Engineer: The target is a Legionella coiled-coil protein whose helical surface mixes charged side chains with nonpolar ones. How does a binder cover the greasy parts without leaving those charges cut off from water and unpaired? We start from a 75-residue minibinder.

Target: MRFFSQLPPLQLYKTLYQMTLEELEGLNRSYEPEFVQLGMREAEEERNLAEYRREMATLRSHQENHNPPELSAQITTFVLAIKASEKKLETIQQEVAALTNELRKVNAVLAQKRKETIQHPQEKYSPAPTSPNSP

Starting binder: SPERAASAGRLVDTLAKNFPVPGVDRAVIARLLTGDDSEERLAAIAERVKDSPELSRNTRHIAKRVAFFKILHPQ

Co-folded model of the target and the binder:
């Protein structure tokens, strides 16, 4: 749900500034489960990759003793699985970085919105806008 | 804030369950999430487990989640 990652930076900030404080806070909270999910996927893929590498190292040590065609074919299968796993891990890591960068932008707008709320506290407690003059 | 406390609690549970590291229990993880010395503590943990690929991976995941938590809840 990273609709914002496809937007130019100016349009992203314009969209974020149009959101209410409550909507921004809800958006901010939405990043936690996505980050947790991505982190679990990353950890699982790292475990898979480590297992593939261990198994291939074992097969290659056997190949040094004798090298029947089925062993060479099996090693090729693990090489391909390792390459696929490495690419998948790279994609997950790119998604984590993108999520983190997006969250920083959401937090910047959220901080600005909170600052504006402090400067205009009656907006929270009054249905009618009050004069903008400050003490 | 109640949201920060709830988020910290969920994250402590997740990290302790899924990324176990000896000597890094729920109390240590909670301190990493809320303290200002988390980088020093994580570096010490990483050095202690550097000869174990599995524990090093777990430590890196804890570090990433701590860093993200601090961005999510900057105080």
């Amino acid at each position: 749900m990273r609709f914002f990652s496809q937007l130019p930076p100016l349009q992203l900030y314009k969209t974020l500034y149009q959101m209410t404080l409550e909507e921004l806070e809800g958006l901010n909270r939405s990043y936690e489960p996505e980050f947790v999910q991505l982190g679990m996927r990353e950890a699982e893929e790292e475990r898979n990759l480590a297992e593939y590498r261990r198994e291939m190292a074992t097969l290659r040590s056997h190949q040094e003793n004798h090298n029947p065609p089925e062993l060479s074919a099996q090693i090729t299968t693990f090489v391909l699985a390792i390459k696929a796993s490495e690419k998948k891990l790279e994609t997950i890591q790119q998604e984590v970085a993108a999520l983190t960068n997006e969250l920083r932008k959401v937090n910047a707008v959220l901080a600005q919105k909170r600052k504006e709320t402090i400067q205009h506290p009656q907006e929270k407690y009054s249905p009618a806008p009050t004069s903008p003059n400050s003490p | 804030s109640p949201e920060r406390a709830a988020s910290a609690g969920r994250l402590v549970d997740t990290l302790a369950k899924n990324f176990p590291v000896p000597g890094v229990d729920r109390a240590v993880i909670a301190r990493l999430l809320t303290g200002d010395d988390s980088e020093e503590r994580l570096a010490a943990i990483a050095e202690r487990v550097k000869d174990s690929p599995e524990l090093s991976r777990n430590t890196r995941h804890i570090a990433k989640r701590v860093a993200f938590f601090k961005i999510l809840h900057p105080q």

Analyst: We can compare each variant with the parent, meaning the best design so far, on which its edits are made. All structures and outcomes here are computed predictions, untested by experiment.

Engineer: What happens with E3->W and R26->E in the binder?

Analyst: This variant scores far above the start and becomes the parent. In helix 1, E3 forms a salt bridge with target R29. W3 gives that up but lies against both R29 and E32, plausibly covering their aliphatic stems with its broad ring. Position 26, in helix 2, has no lasting target contact before or after. Since the edits come together, neither can take the credit.

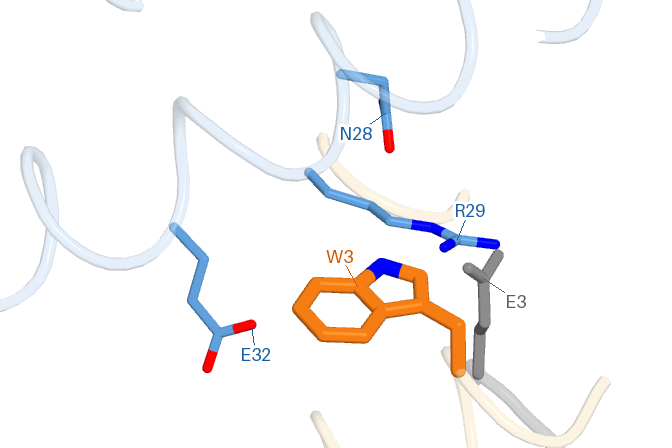
E3->W, with the old side chain gray, the new one orange, and target N28, R29 and E32 blue. Dashes in these pictures mark polar contacts in a single prediction; the discussion ignores those that don't recur across predictions.

Engineer: And R60->E with F68->K?

Analyst: The calculation strongly disfavors the pair and finds no reliable pose. In the parent's helix 4, R60 pairs with target E46, while F68 sits against target Y31, F35 and L103. One edit would bring like charges together and the other would put a charge in a nonpolar patch, so either could be responsible.

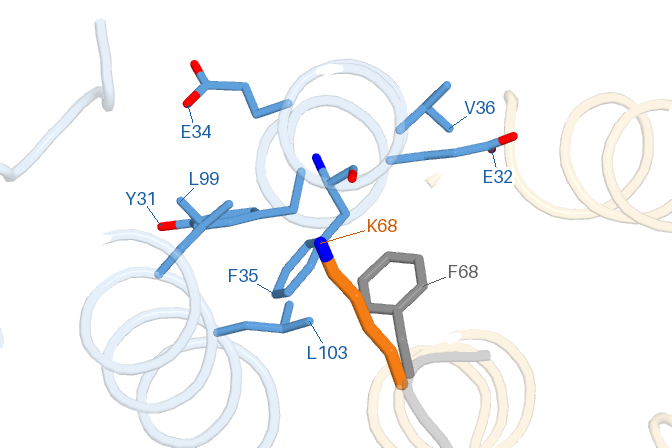
F68->K, overlaid on the parent's pose, with target residues including Y31, F35 and L103.

Engineer: How does L11->F fare?

Analyst: It scores above the parent and is carried forward. L11, in helix 1, makes no consistent contact with the target, whereas F11 reaches its E32 and F35. The larger ring probably fills space that leucine leaves open.

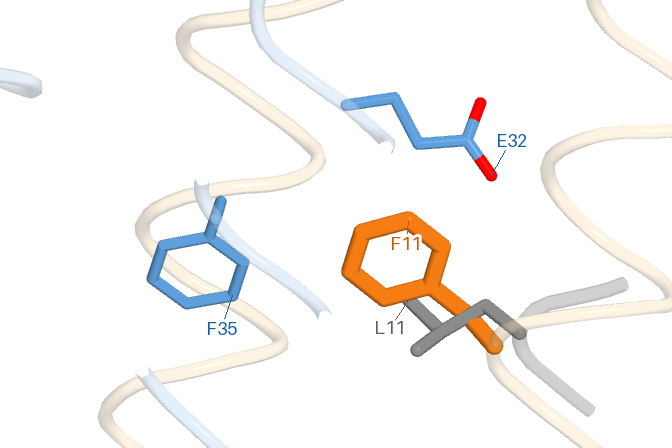
L11->F beside target E32 and F35.

Engineer: What about L72->A?

Analyst: That scores far below the parent. L72, in helix 4, nestles among target N28, E32 and L103 and makes a backbone hydrogen bond to N28. With alanine, the binder cannot be placed confidently, which suggests that leucine's bulk helps seat this end of the helix.

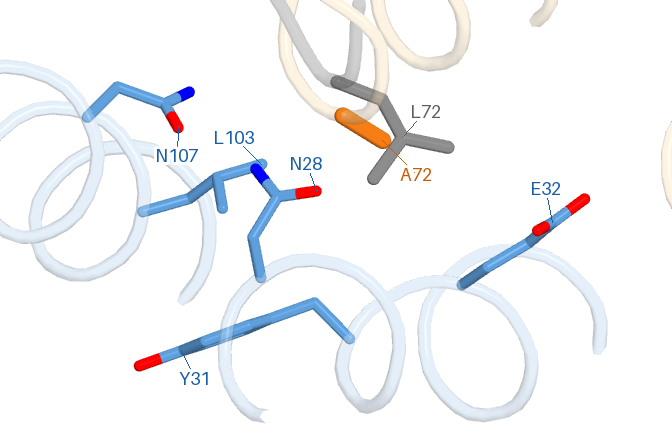
L72->A near target N28, Y31, E32, L103 and N107.

Engineer: Suppose we combine S1->T and S7->D.

Analyst: The combination is heavily disfavored, and its pose is uncertain. S1, at the binder's terminus, has no regular partner, but S7 in helix 1 hydrogen-bonds to target E32. Aspartate would replace a hydrogen-bond donor with a negative charge facing another. That is the likelier cause, though this variant doesn't isolate it.

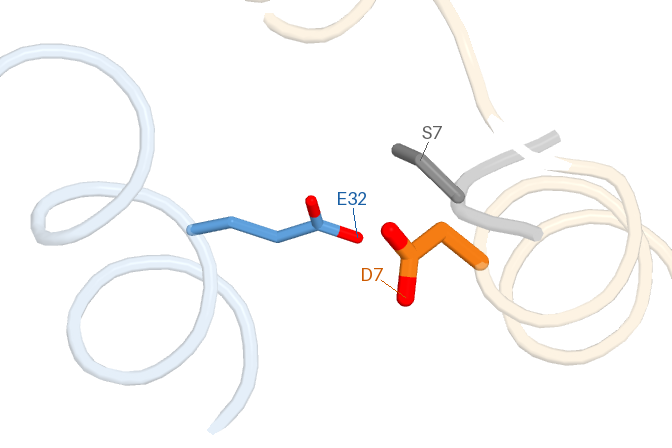
S7->D next to target E32.

Engineer: What does I71->V do?

Analyst: It scores about level with the parent, so I71 stays. Both residues, in helix 4, touch target L103 and R104 and make a backbone hydrogen bond to N107. In the variant, V71 and binder F68 also meet target T100, with no evident benefit. Either branched nonpolar side chain seems adequate.

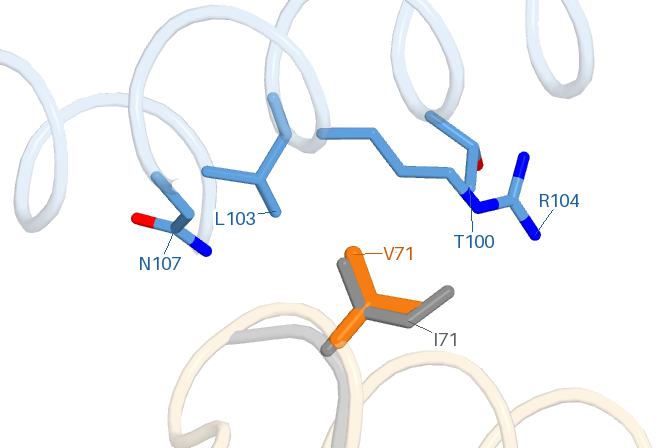
I71->V among target T100, L103, R104 and N107.

Engineer: And S1->I?

Analyst: The calculation has no real preference, and the parent is retained. Neither residue holds a contact with the target, so a greasier side chain apparently has nothing to cover. Binder W3 picks up contact with target E32, without shifting the outcome.

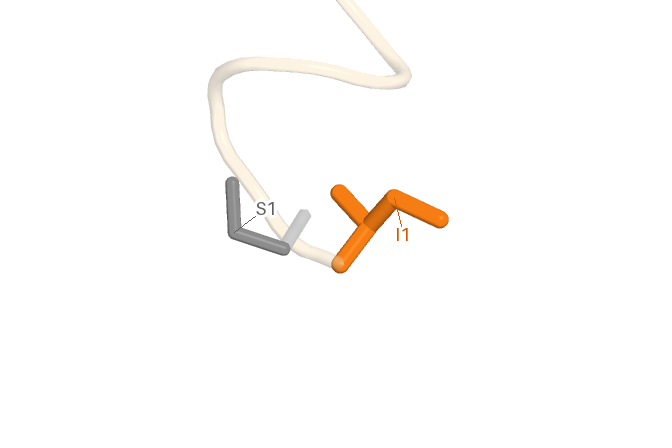
S1->I, with the parent overlaid on the new pose and no target residue near enough to draw.

Engineer: How about R10->A together with P74->L?

Analyst: This variant scores far below the parent and has no dependable pose. Alanine removes the salt bridge from R10, in helix 1, to target E32. P74, in the tail, only grazes target N107, although replacing proline could loosen the backbone. I suspect the lost bridge, but the two effects can't be separated.

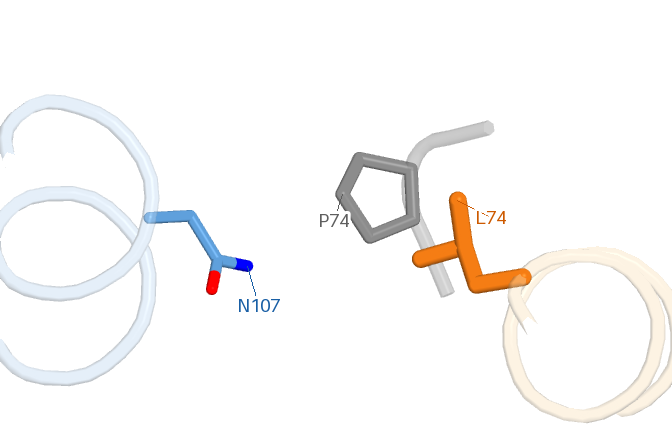
P74->L, overlaid on the parent's pose, near target N107.

Engineer: Where does F68->I land?

Analyst: Roughly even with the parent, which keeps F68. Of the ring's target partners, Y31, F35 and L103, isoleucine retains only F35. Binder L72 shifts its packing from target N28 to Y31, and binder R65 loses target F35. The thinner contacts don't explain the tie, but an aromatic ring appears optional here.

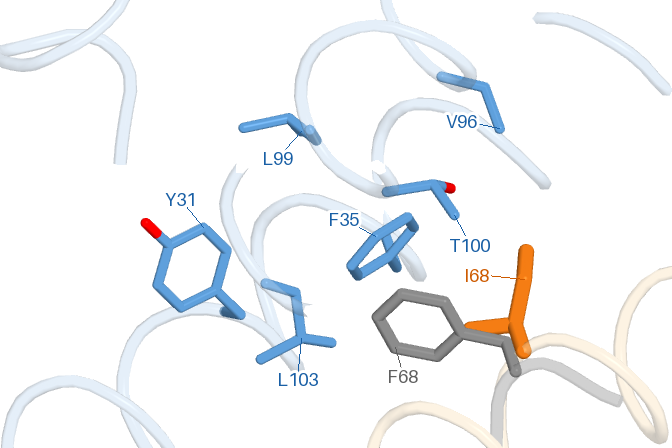
F68->I with target residues including Y31, F35, L99 and L103.

Engineer: What comes of S7->V?

Analyst: It is strongly disfavored by the calculation, with no trustworthy placement. Valine lacks the hydroxyl that bonds to target E32 and adds branched bulk. It carries no charge, so repulsion need not be the whole story for aspartate either. Both results fit a need for a small hydrogen-bond donor.

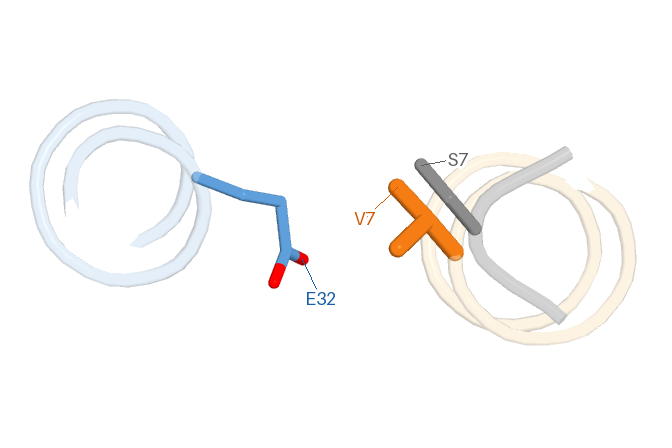
S7->V beside target E32.

Engineer: And L72->F?

Analyst: It scores far below the parent. The ring still touches target N28, E32 and L103 and adds R29, but the backbone hydrogen bond to N28 disappears, and binder F68 loses target Y31. The bigger side chain may be wedging its neighbors out of position.

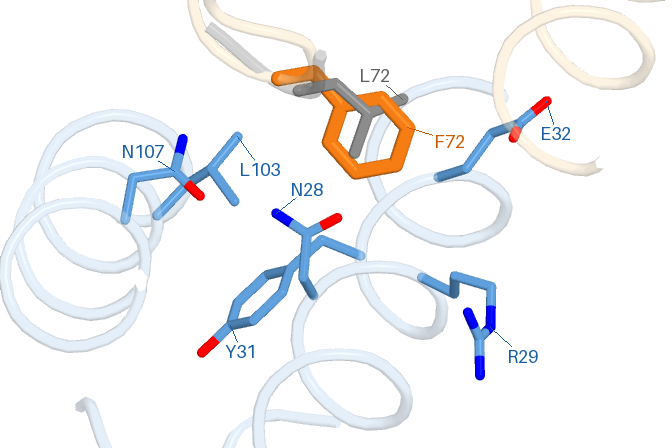
L72->F with target residues including N28, R29, E32 and L103.

Engineer: How does L72->V compare?

Analyst: Valine scores below the parent, though less drastically. It preserves the backbone bond to target N28 but loses leucine's packing against N28, E32 and L103. Binder W3 and F68 gain contact with E32 without making up the difference. Valine is probably too short to fill the space.

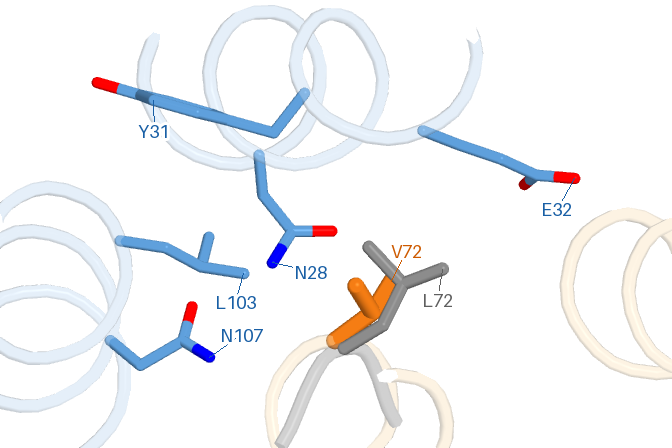
L72->V alongside target N28, Y31, E32, L103 and N107.

Engineer: What about L72->E?

Analyst: The calculation disfavors it by a wide margin and settles on no convincing pose, so L72 remains. In leucine's place, a carboxylate would lie between target E32 and the nonpolar L103, likely suffering both repulsion and loss of water. Together, these substitutions suggest that the site selects for shape as well as hydrophobicity.

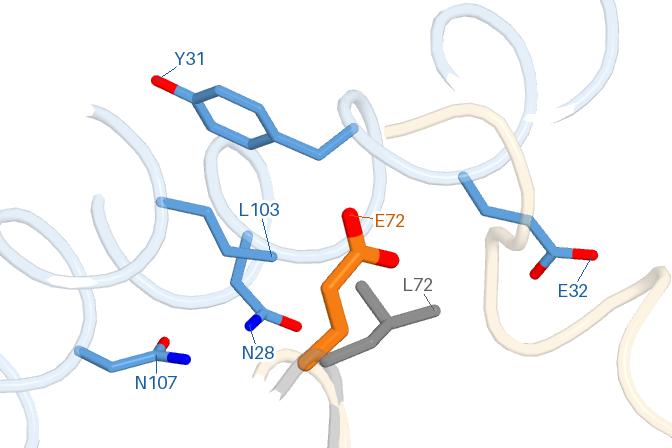
L72->E, overlaid on the parent's pose, with target residues including N28, E32 and L103.

Engineer: What does R65->F give?

Analyst: It is favored over the parent and replaces it. R65, in helix 4, lies against target F35 and G39 and hydrogen-bonds to the G39 backbone. F65 forfeits that bond but covers F35, V36, G39 and M40, while binder F19 also gains M40. Glycine leaves a hollow on a helix, and with nonpolar residues around it, this one plausibly suits a flat ring better than a charge.

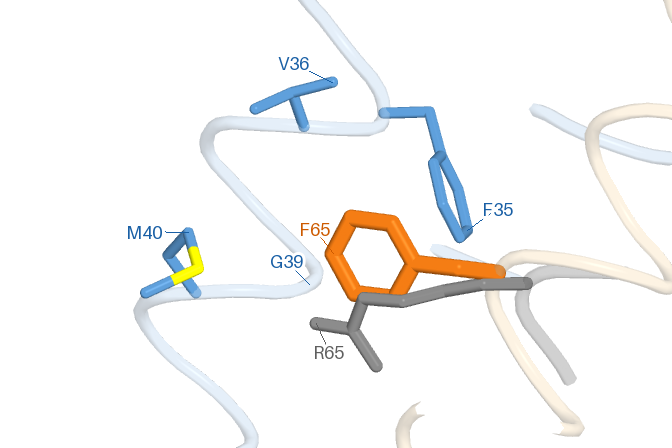
R65->F against target F35, V36, G39 and M40.

Engineer: And W3->E with A67->K?

Analyst: The pair scores about the same as the parent and isn't adopted. W3 now rests only on target R29; E3 keeps that contact and restores the salt bridge. In helix 4, A67 has no steady partner, while K67 brings a positive charge near target R104. The effects might cancel, or both might be small.

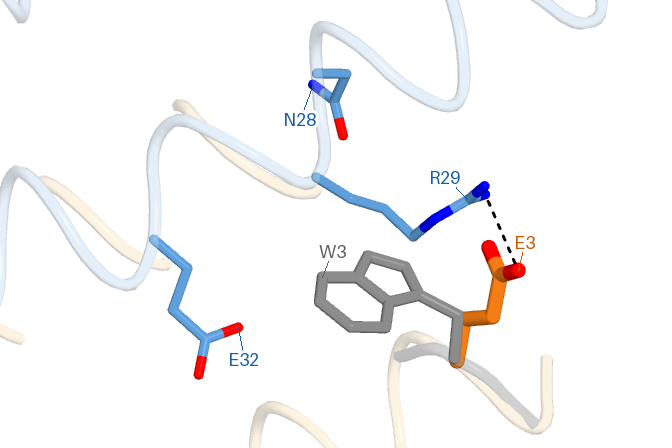
W3->E in the double variant, near target N28, R29 and E32.

Engineer: What about W3->E alone?

Analyst: Again it is essentially a tie, so W3 stays. A ring on target R29 and a salt bridge to it seem interchangeable in this parent, which implies that K67 matters little too. It also cautions against crediting tryptophan for the early gain: E26 may contribute, or later edits may have made the ring dispensable.

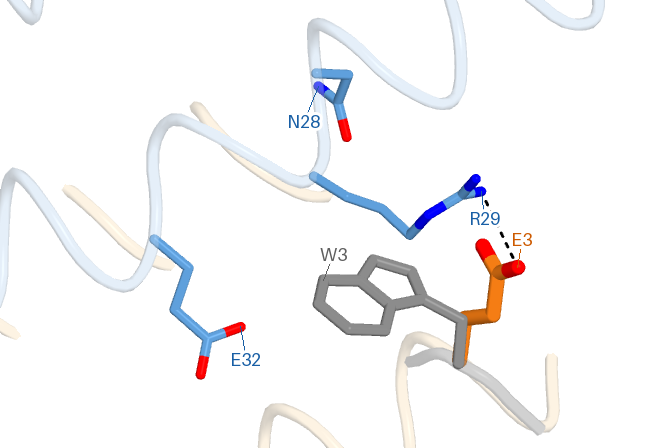
W3->E alone, near target N28, R29 and E32.

Engineer: Which design comes out best overall?

Analyst: The one carrying E3->W, R26->E, L11->F and R65->F. It scores far above the start, and its interface is confidently predicted.

Final binder: SPWRAASAGRFVDTLAKNFPVPGVDEAVIARLLTGDDSEERLAAIAERVKDSPELSRNTRHIAKFVAFFKILHPQ

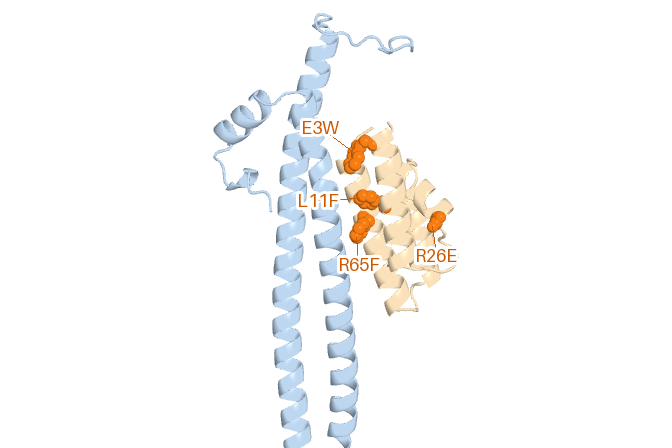
The whole final complex, with the target pale blue, the binder pale orange, and side chains that differ from the start as orange spheres.

Engineer: So what does this target want from a binder?

Analyst: The predictions favor a fitted nonpolar face on binder helix 4. That means phenylalanine at 65 over target G39, leucine specifically at 72, phenylalanine or isoleucine at 68, and isoleucine or valine at 71. On helix 1, they favor surrounding target E32 with the hydroxyl of S7, the ring of F11 and probably the charge of R10. Position 3 accepts tryptophan or glutamate against target R29.

In the modelled complex, binder R60 and H61 also bond to target E46, K64 pairs with target E42, and N18 and F19 cover target M40, though no variant isolates their contributions.

The calculation argues against resizing or charging position 72 and against losing the small donor at 7. With less certainty, because the evidence comes from paired edits, it also warns against removing R10, reversing the charge at 60, or putting lysine at 68.